The target is a metal-binding protein from Pseudomonadota, possibly a single domain of it. Its binding site is made mostly of loops, with contributions from strands and a helix, and mixes aromatic and aliphatic side chains with several positive charges.

Target sequence: MQQLDPKPTDDAVPPEAAPPVAEATAVPAVTLFVCSSCKAADAEPGTPPAGQSLLAATQTEAAGDDTFAVHEVKCLANCKRGLSAALVRTGGWSYVFGDLDAASAPDLVAGARLFTGSTDGLLPWRGRPDALKRGMVARIPPLPSP

The starting design is an 88-residue minibinder: GLAEFFESDEGLRKFIKMFQRNGGNPYLSPKKRKKYAKEMSKLASFEGVNEEEVYDALKERLRNAGYKPHEIEDMFFFLNQIIQEVLQ

Predicted structure:
């Protein structure tokens, strides 16, 4: 007689059960933070901080791309070299950029995409927008592996 | 040009020595950027430089010489500061 016992019913999860959230990566490996409070050095009084424009433009430029996240940060403590942004990657290096301007959104998104495709945890120089070479303020090594 | 310089064994060796003279430190103060830019300009023409071509030529040579990815990035950062100083 064959042992055709169905798998235990605890293994037969109904299709309507919530998907195993742990298997889906809800948070992309790469996050682009854009400082919203930075002002251009030549900003006219009474205008909104140029960082707000850069954040909005960056969100628009990245629309529809779920491979990296864009987040506002109020301040990166780099206003004297503003505008500012940061690229952070799980298991990789982190980068702080300054000397950006309101037109830098395509460069930031291109950098985030380049970082997303990286296999060694580094933001490659090859293909990196010039604004993210000239404006590199800091590089932070990855956390040590366990 | 600069790409051809890095494809030569002598050019690569001179660049590596230059980086080592800076203590293997990729950062260049404004004074050092001028110093190394002047030195590099004596060794290679920057006219019409294509930075992507330069990095492509240099990356493979450094990888084959045994440099790790983060060391190559340090050397690229070092070189970029020099290129920007020359081109300004």
């Amino acid at each position: 007689m064959q042992q055709l016992d169905p798998k235990p019913t605890d293994d037969a999860v109904p299709p309507e059960a919530a998907p195993p959230v742990a298997e889906a990566t809800a948070v992309p490996a790469v996050t682009l933070f854009v400082c919203s409070s930075c002002k251009a050095a030549d900003a006219e009084p009474g205008t909104p901080p140029a960082g707000q424009s850069l954040l909005a433009a960056t969100q628009t430029e990245a629309a529809g791309d779920d491979t990296f996240a864009v987040h506002e940060v109020k301040c990166l403590a780099n206003c004297k070299r503003g505008l500012s942004a940061a690229l952070v990657r799980t298991g990789g290096w982190s980068y702080v950029f300054g000397d950006l301007d309101a037109a830098s959104a395509p460069d930031l998104v291109a950098g985030a995409r380049l970082f997303t495709g990286s296999t060694d945890g580094l933001l490659p120089w090859r293909g990196r927008p010039d604004a993210l070479k000239r404006g590199m303020v800091a590089r932070i090594p990855p956390l040590p592996s366990p | 040009g600069l790409a051809e310089f890095f494809e030569s064994d002598e050019g690569l060796r001179k660049f590596i020595k230059m980086f080592q003279r800076n203590g293997g430190n990729p950062y260049l103060s404004p004074k050092k950027r001028k110093k190394y830019a002047k030195e590099m300009s004596k060794l290679a023409s920057f006219e019409g430089v294509n930075e992507e071509e330069v990095y492509d030529a240099l990356k493979e040579r450094l990888r084959n010489a045994g440099y790790k990815p983060h060391e190559i990035e340090d050397m690229f950062f070092f070189l970029n500061q020099i290129i920007q100083e020359v081109l300004q």

All structures and outcomes here are computed, and none comes from a measurement.

The binder faces the site with helices 4 and 5. Its Tyr55, Phe76, Phe77 and Asn80 gather around target Trp125, while its His70 rests against target Trp93 and Leu122. Binder Glu52, Asp56, Glu73 and Asp74 form salt bridges with target Lys133, Arg126, Arg128 and Arg139, respectively. Every replacement below is made in the binder, on the best design so far, called the baseline.

Glycine in place of Asp74, together with proline in place of Phe76, ranks worse than the starting design. The original residues pair with target Arg139 and lie against target Trp125, and the variant cannot be placed reliably on the target. Both new residues tend to destabilize helices, so the cause may be a disturbed helix 5, the missing side chains or both.

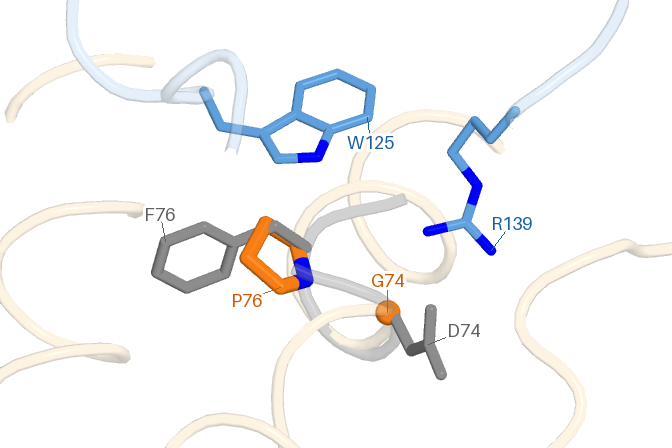
Glycine in place of Asp74 and proline in place of Phe76, overlaid on the earlier pose, with old side chains gray, new ones orange, and target Trp125 and Arg139 blue. The close-ups each come from a single predicted structure, whose polar contacts are dashed; only those that persist from model to model count as bonds in the text.

With valine in place of Phe76 and tryptophan in place of Phe77, predicted binding is weaker. Both phenylalanines touch target Trp125 in the baseline, and Phe77 also reaches target Met136. The new arrangement is uncertain. Valine is a poor helix former and tryptophan may crowd its neighbours, but their effects cannot be separated.

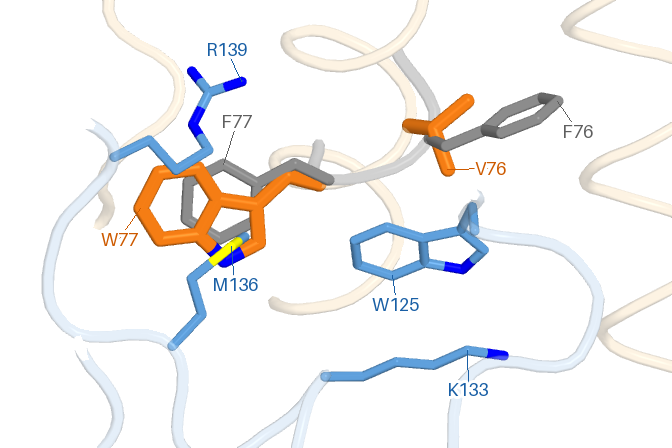
Valine in place of Phe76 and tryptophan in place of Phe77, with target Trp125, Lys133, Met136 and Arg139.

Valine in place of Glu73 makes the modelled interaction weaker. Besides its salt bridge to target Arg128, the glutamate hydrogen-bonds to target Tyr95 and lies against Leu122 and Trp125. Valine can supply neither polar interaction, which may be why no dependable binding position emerges.

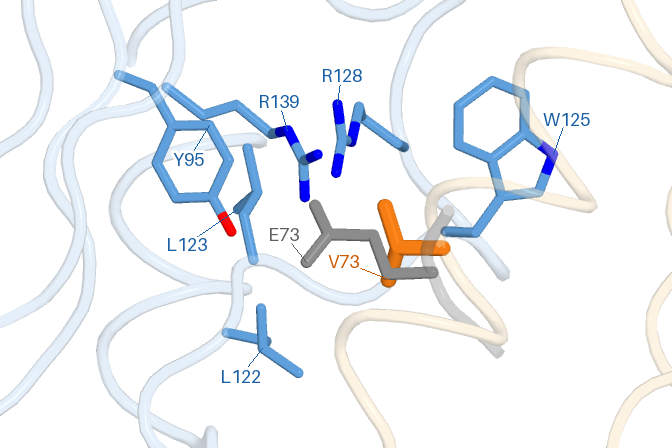
Valine in place of Glu73, with target Tyr95, Leu122, Trp125, Arg128 and Arg139.

A design combining tryptophan in place of Glu52 with valine in place of Glu73 ranks worse. Binder Glu52 ordinarily rests on target Arg126 and pairs with Lys133, so this design removes an interacting acid from each interface helix. Its placement is too uncertain to show what the tryptophan does instead.

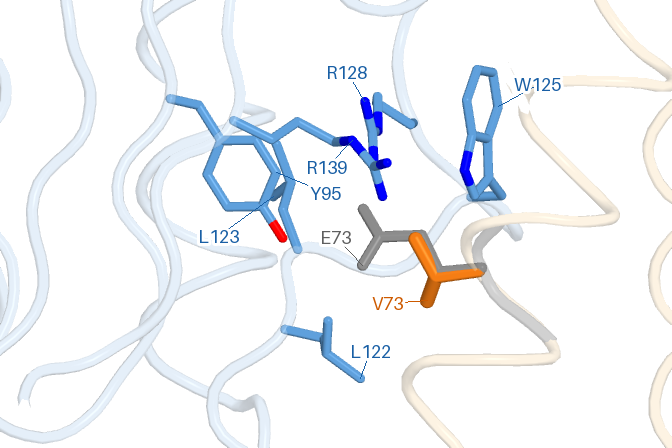
Valine in place of Glu73, overlaid on the earlier pose beside target Tyr95, Trp125, Arg128 and Arg139.

With glutamine in place of Phe76, predicted binding is stronger, and this design becomes the baseline. The glutamine lies against target Trp125 just as the phenylalanine does, so the contacts alone do not explain the gain. One possibility is that a slimmer, flexible, polar side chain fits more comfortably beside the target's indole ring.

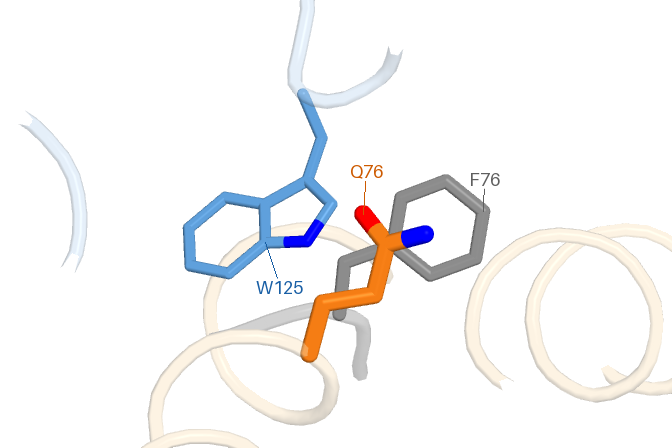
Glutamine in place of Phe76, beside target Trp125.

Tyrosine in place of Glu52 ranks far worse than the new baseline. The glutamate forms a salt bridge with target Lys133, whereas the tyrosine design has no trustworthy docked position. As the only replacement, it suggests that a negative charge on this part of helix 4 is worth more than added aromatic surface.

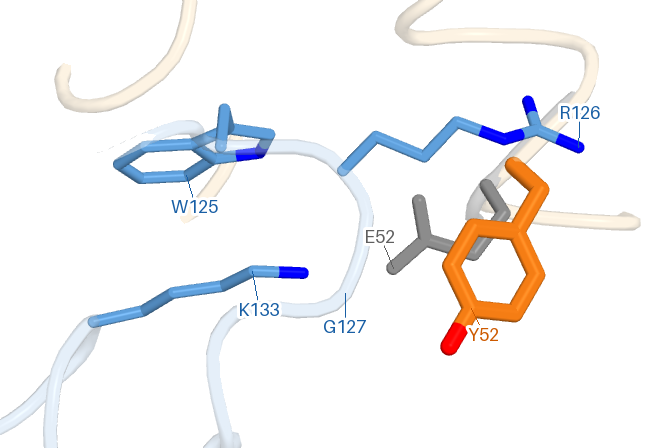
Tyrosine in place of Glu52, with target Trp125, Arg126, Gly127 and Lys133.

The modelled interaction gets much weaker with lysine in place of Asp56 and lysine in place of Glu73. In this baseline, Asp56 pairs with target Arg126, and Glu73 with target Arg128 and Arg139. The replacements put positive charges where acids face arginines. Repulsion is a likely explanation, although the resulting complex is too uncertain to confirm it.

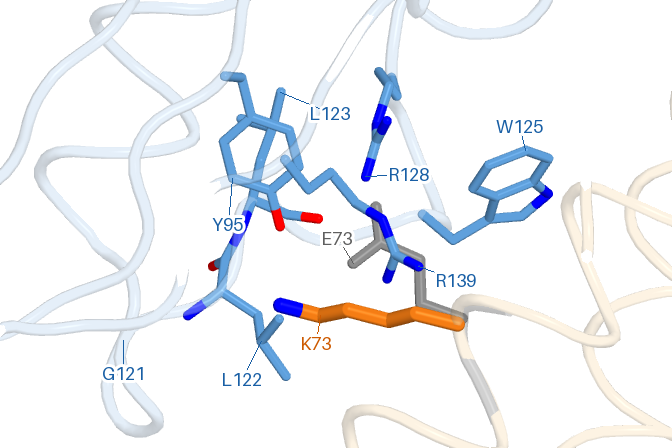
Lysine in place of Glu73, overlaid on the earlier pose near target Tyr95, Trp125, Arg128 and Arg139.

Tyrosine in place of Glu73 leaves predicted binding far weaker. Tyrosine can form hydrogen bonds, but it is bulky and lacks the charge that glutamate offers to target Arg128 and Arg139. The binder finds no convincing position, which suggests that a polar group alone is not enough here.

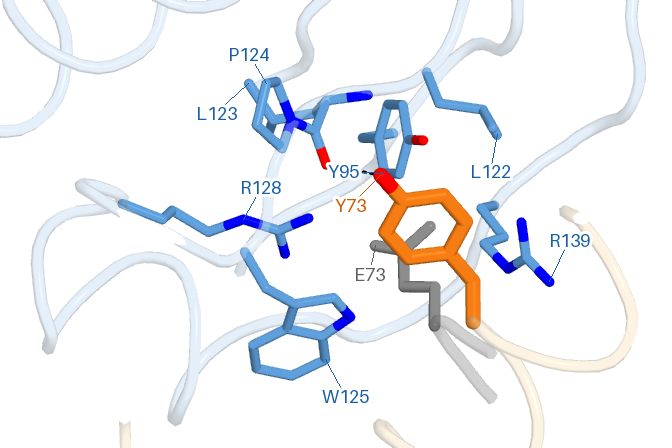
Tyrosine in place of Glu73, with target Tyr95, Pro124, Trp125, Arg128 and Arg139.

Lysine in place of Ser41, paired with leucine in place of Phe77, ranks worse. Position 41, on binder helix 3, has no consistent contact with the target before or after. Leucine keeps the phenylalanine's partners, target Trp125 and Met136. It may cover them less fully than an aromatic ring, though an indirect effect of the lysine cannot be excluded.

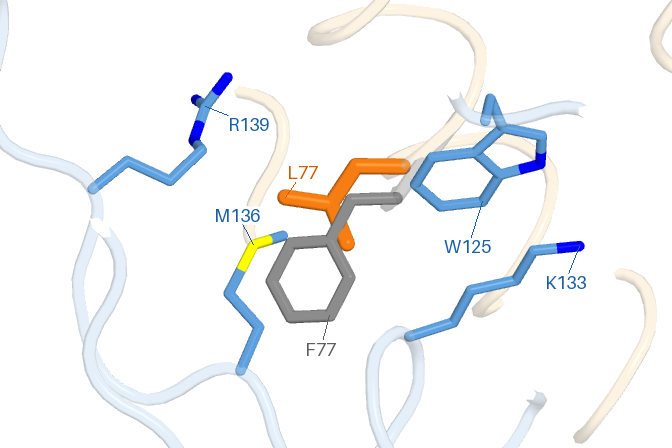
Leucine in place of Phe77, with target Trp125, Lys133, Met136 and Arg139.

With glutamate in place of Asp74, the modelled interaction gets stronger. The salt bridge to target Arg139 remains, and the longer side chain now also rests against that arginine. The backbone of binder His70 gains a hydrogen bond to the same residue. The extra methylene probably allows a closer fit while preserving the charge. Glu74 joins Gln76 in the baseline.

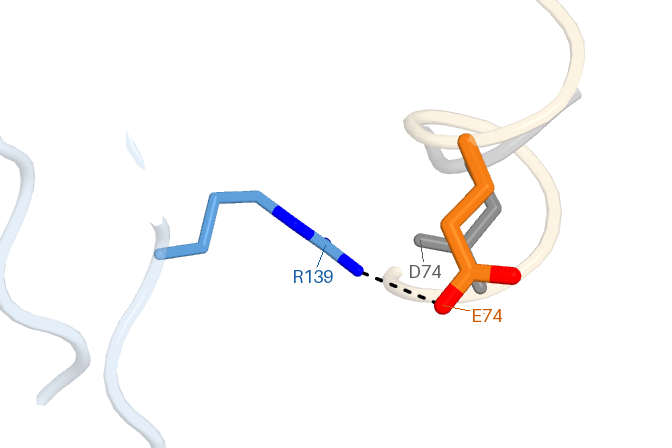
Glutamate in place of Asp74, beside target Arg139.

Isoleucine in place of Glu73 ranks far worse. The baseline glutamate touches target Tyr95, Trp125 and Arg139, hydrogen-bonds to Tyr95, and pairs with Arg128 and Arg139. The isoleucine design yields no reliable complex, consistent with a hydrocarbon side chain being unable to satisfy this polar cluster.

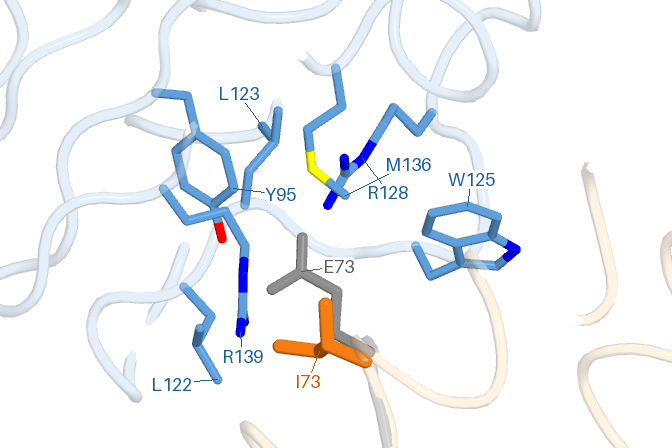
Isoleucine in place of Glu73, overlaid on the earlier pose with target Tyr95, Trp125, Arg128, Met136 and Arg139.

Aspartate in place of His70 and tyrosine in place of Asn80 together make predicted binding stronger, and both enter the baseline. Asp70 stays against target Trp93 and Leu122 but lacks the backbone hydrogen bond to Arg139. Where Asn80 touches only target Trp125, Tyr80 also reaches Asp130, Lys133 and Arg134 on the target's helix and hydrogen-bonds to Asp130. That wider footprint is a plausible source of the gain, but neither replacement is tested alone.

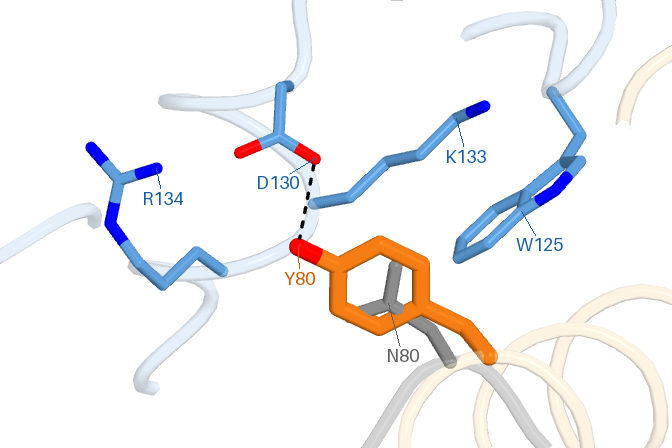
Tyrosine in place of Asn80, with target Trp125, Asp130, Lys133 and Arg134.

A design with asparagine in place of Tyr55 and lysine in place of Gln76 ranks far worse. Both baseline residues lie against target Trp125, and the variant's contacts cannot be assigned with confidence. Asparagine removes an aromatic surface, while lysine brings positive charge toward an already basic site. Either or both could be responsible.

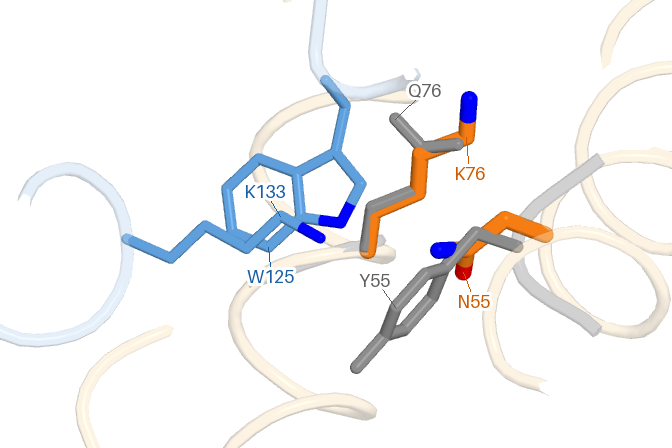
Asparagine in place of Tyr55 and lysine in place of Gln76, with target Trp125 and Lys133.

With proline in place of Asp56 and aspartate in place of Glu74, predicted binding is much weaker. Proline still touches target Arg126 but forms no salt bridge, and it may strain helix 4. Aspartate keeps the salt bridge to target Arg139 without the packing. Elsewhere, binder Glu52 loses its pairing with target Lys133, and binder Glu73 no longer rests against Arg139. Aspartate at 74 ranks below glutamate in the earlier comparison, so both replacements may contribute.

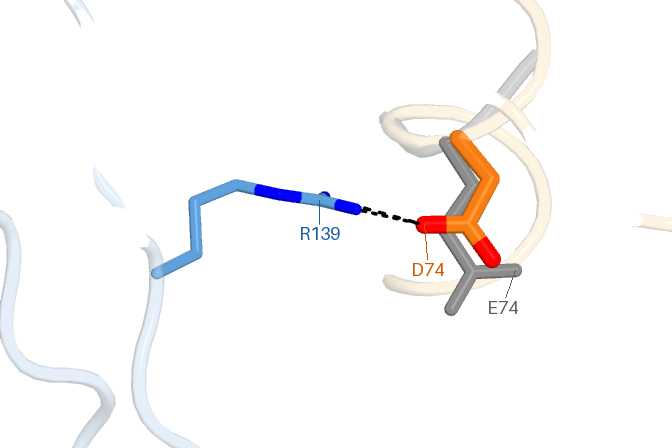
Aspartate in place of Glu74 beside target Arg139, with the old binder overlaid on the new pose.

Tryptophan in place of Gln76 makes the modelled interaction far weaker. Contact with target Trp125 persists, but the binder shifts. Its Glu52 trades target Lys133 for Arg126, while its Glu51 pairs with Lys133 and hydrogen-bonds to Trp125. Binder Asp56 and Glu73 lose their packing against target Arg126 and Tyr95, respectively. The large ring appears to force a poorer arrangement, in keeping with phenylalanine also ranking below glutamine here.

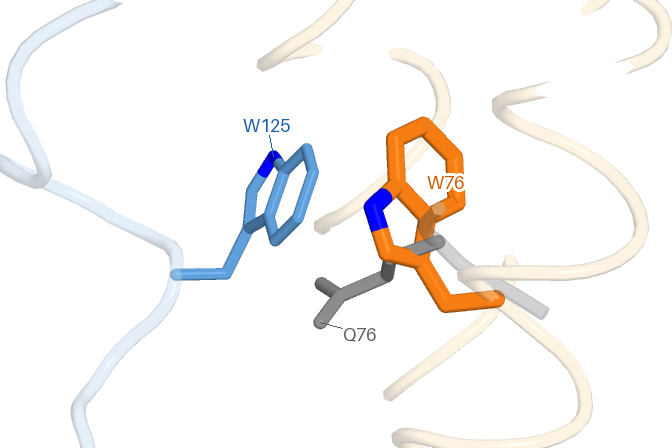
Tryptophan in place of Gln76, beside target Trp125.

Methionine in place of Glu73 ranks far worse. It settles against target Leu122, Leu123 and Pro124, giving up the hydrogen bond to Tyr95 and the salt bridges to Arg128 and Arg139. Binder Glu74 also loses its packing against Arg139. The new hydrophobic contacts seem a poor exchange for the polar network, even with a side chain of similar length.

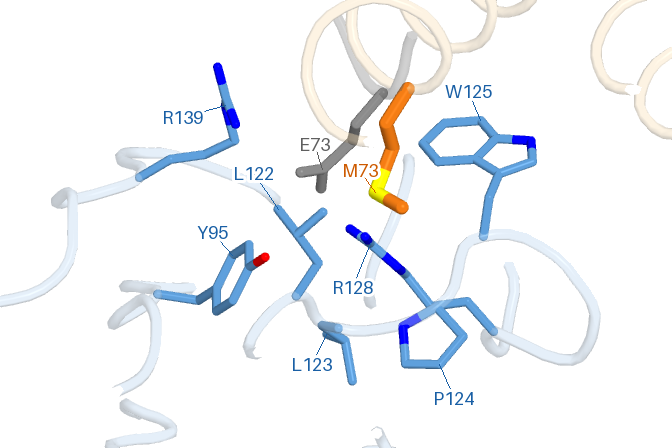
Methionine in place of Glu73, with target Tyr95, Leu122, Leu123, Pro124, Arg128 and Arg139.

With aspartate in place of Lys32 and phenylalanine in place of Asp70, predicted binding is weaker. Neither residue at position 32, on binder helix 3, makes lasting contact with the target, and Phe70 meets target Trp93 and Leu122 as the aspartate does. The contacts leave this result unexplained.

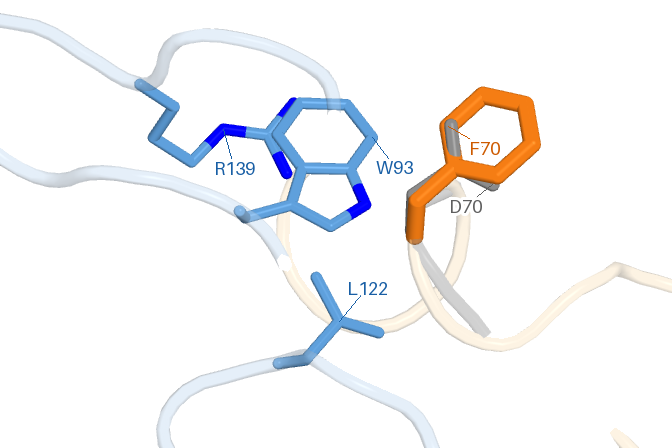
Phenylalanine in place of Asp70, with target Trp93, Leu122 and Arg139.

The best design overall carries aspartate in place of His70, glutamate in place of Asp74, glutamine in place of Phe76 and tyrosine in place of Asn80. It ranks far better than the start, and its interface is predicted with confidence.

Final sequence: GLAEFFESDEGLRKFIKMFQRNGGNPYLSPKKRKKYAKEMSKLASFEGVNEEEVYDALKERLRNAGYKPDEIEEMQFFLYQIIQEVLQ

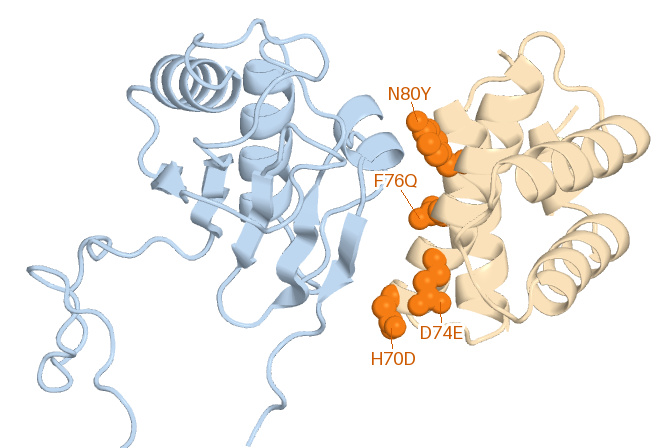
The whole final complex, with the target pale blue, the binder pale orange and the side chains that differ from the start as orange spheres.

Against this target, the predictions favor acidic side chains facing the site's positive charges. The clearest preference is for binder Glu73, which links target Tyr95, Arg128 and Arg139: valine, isoleucine, methionine and tyrosine each rank below it. At binder position 74, glutamate is favored over the shorter aspartate. On helix 4, Glu52 suits target Lys133 and Asp56 suits target Arg126, although Asp56 is only replaced alongside other residues.

Around target Trp125, the predictions favor aromatic residues at binder positions 55 and 77, on the evidence of paired replacements, and glutamine over a large ring at 76. Tyrosine at 80, reaching the target's helix, is favored in combination with aspartate at 70. The predictions argue against trading the interface acids for hydrophobic or positive side chains, adding bulk at 76, and putting proline or glycine into the contacting helices.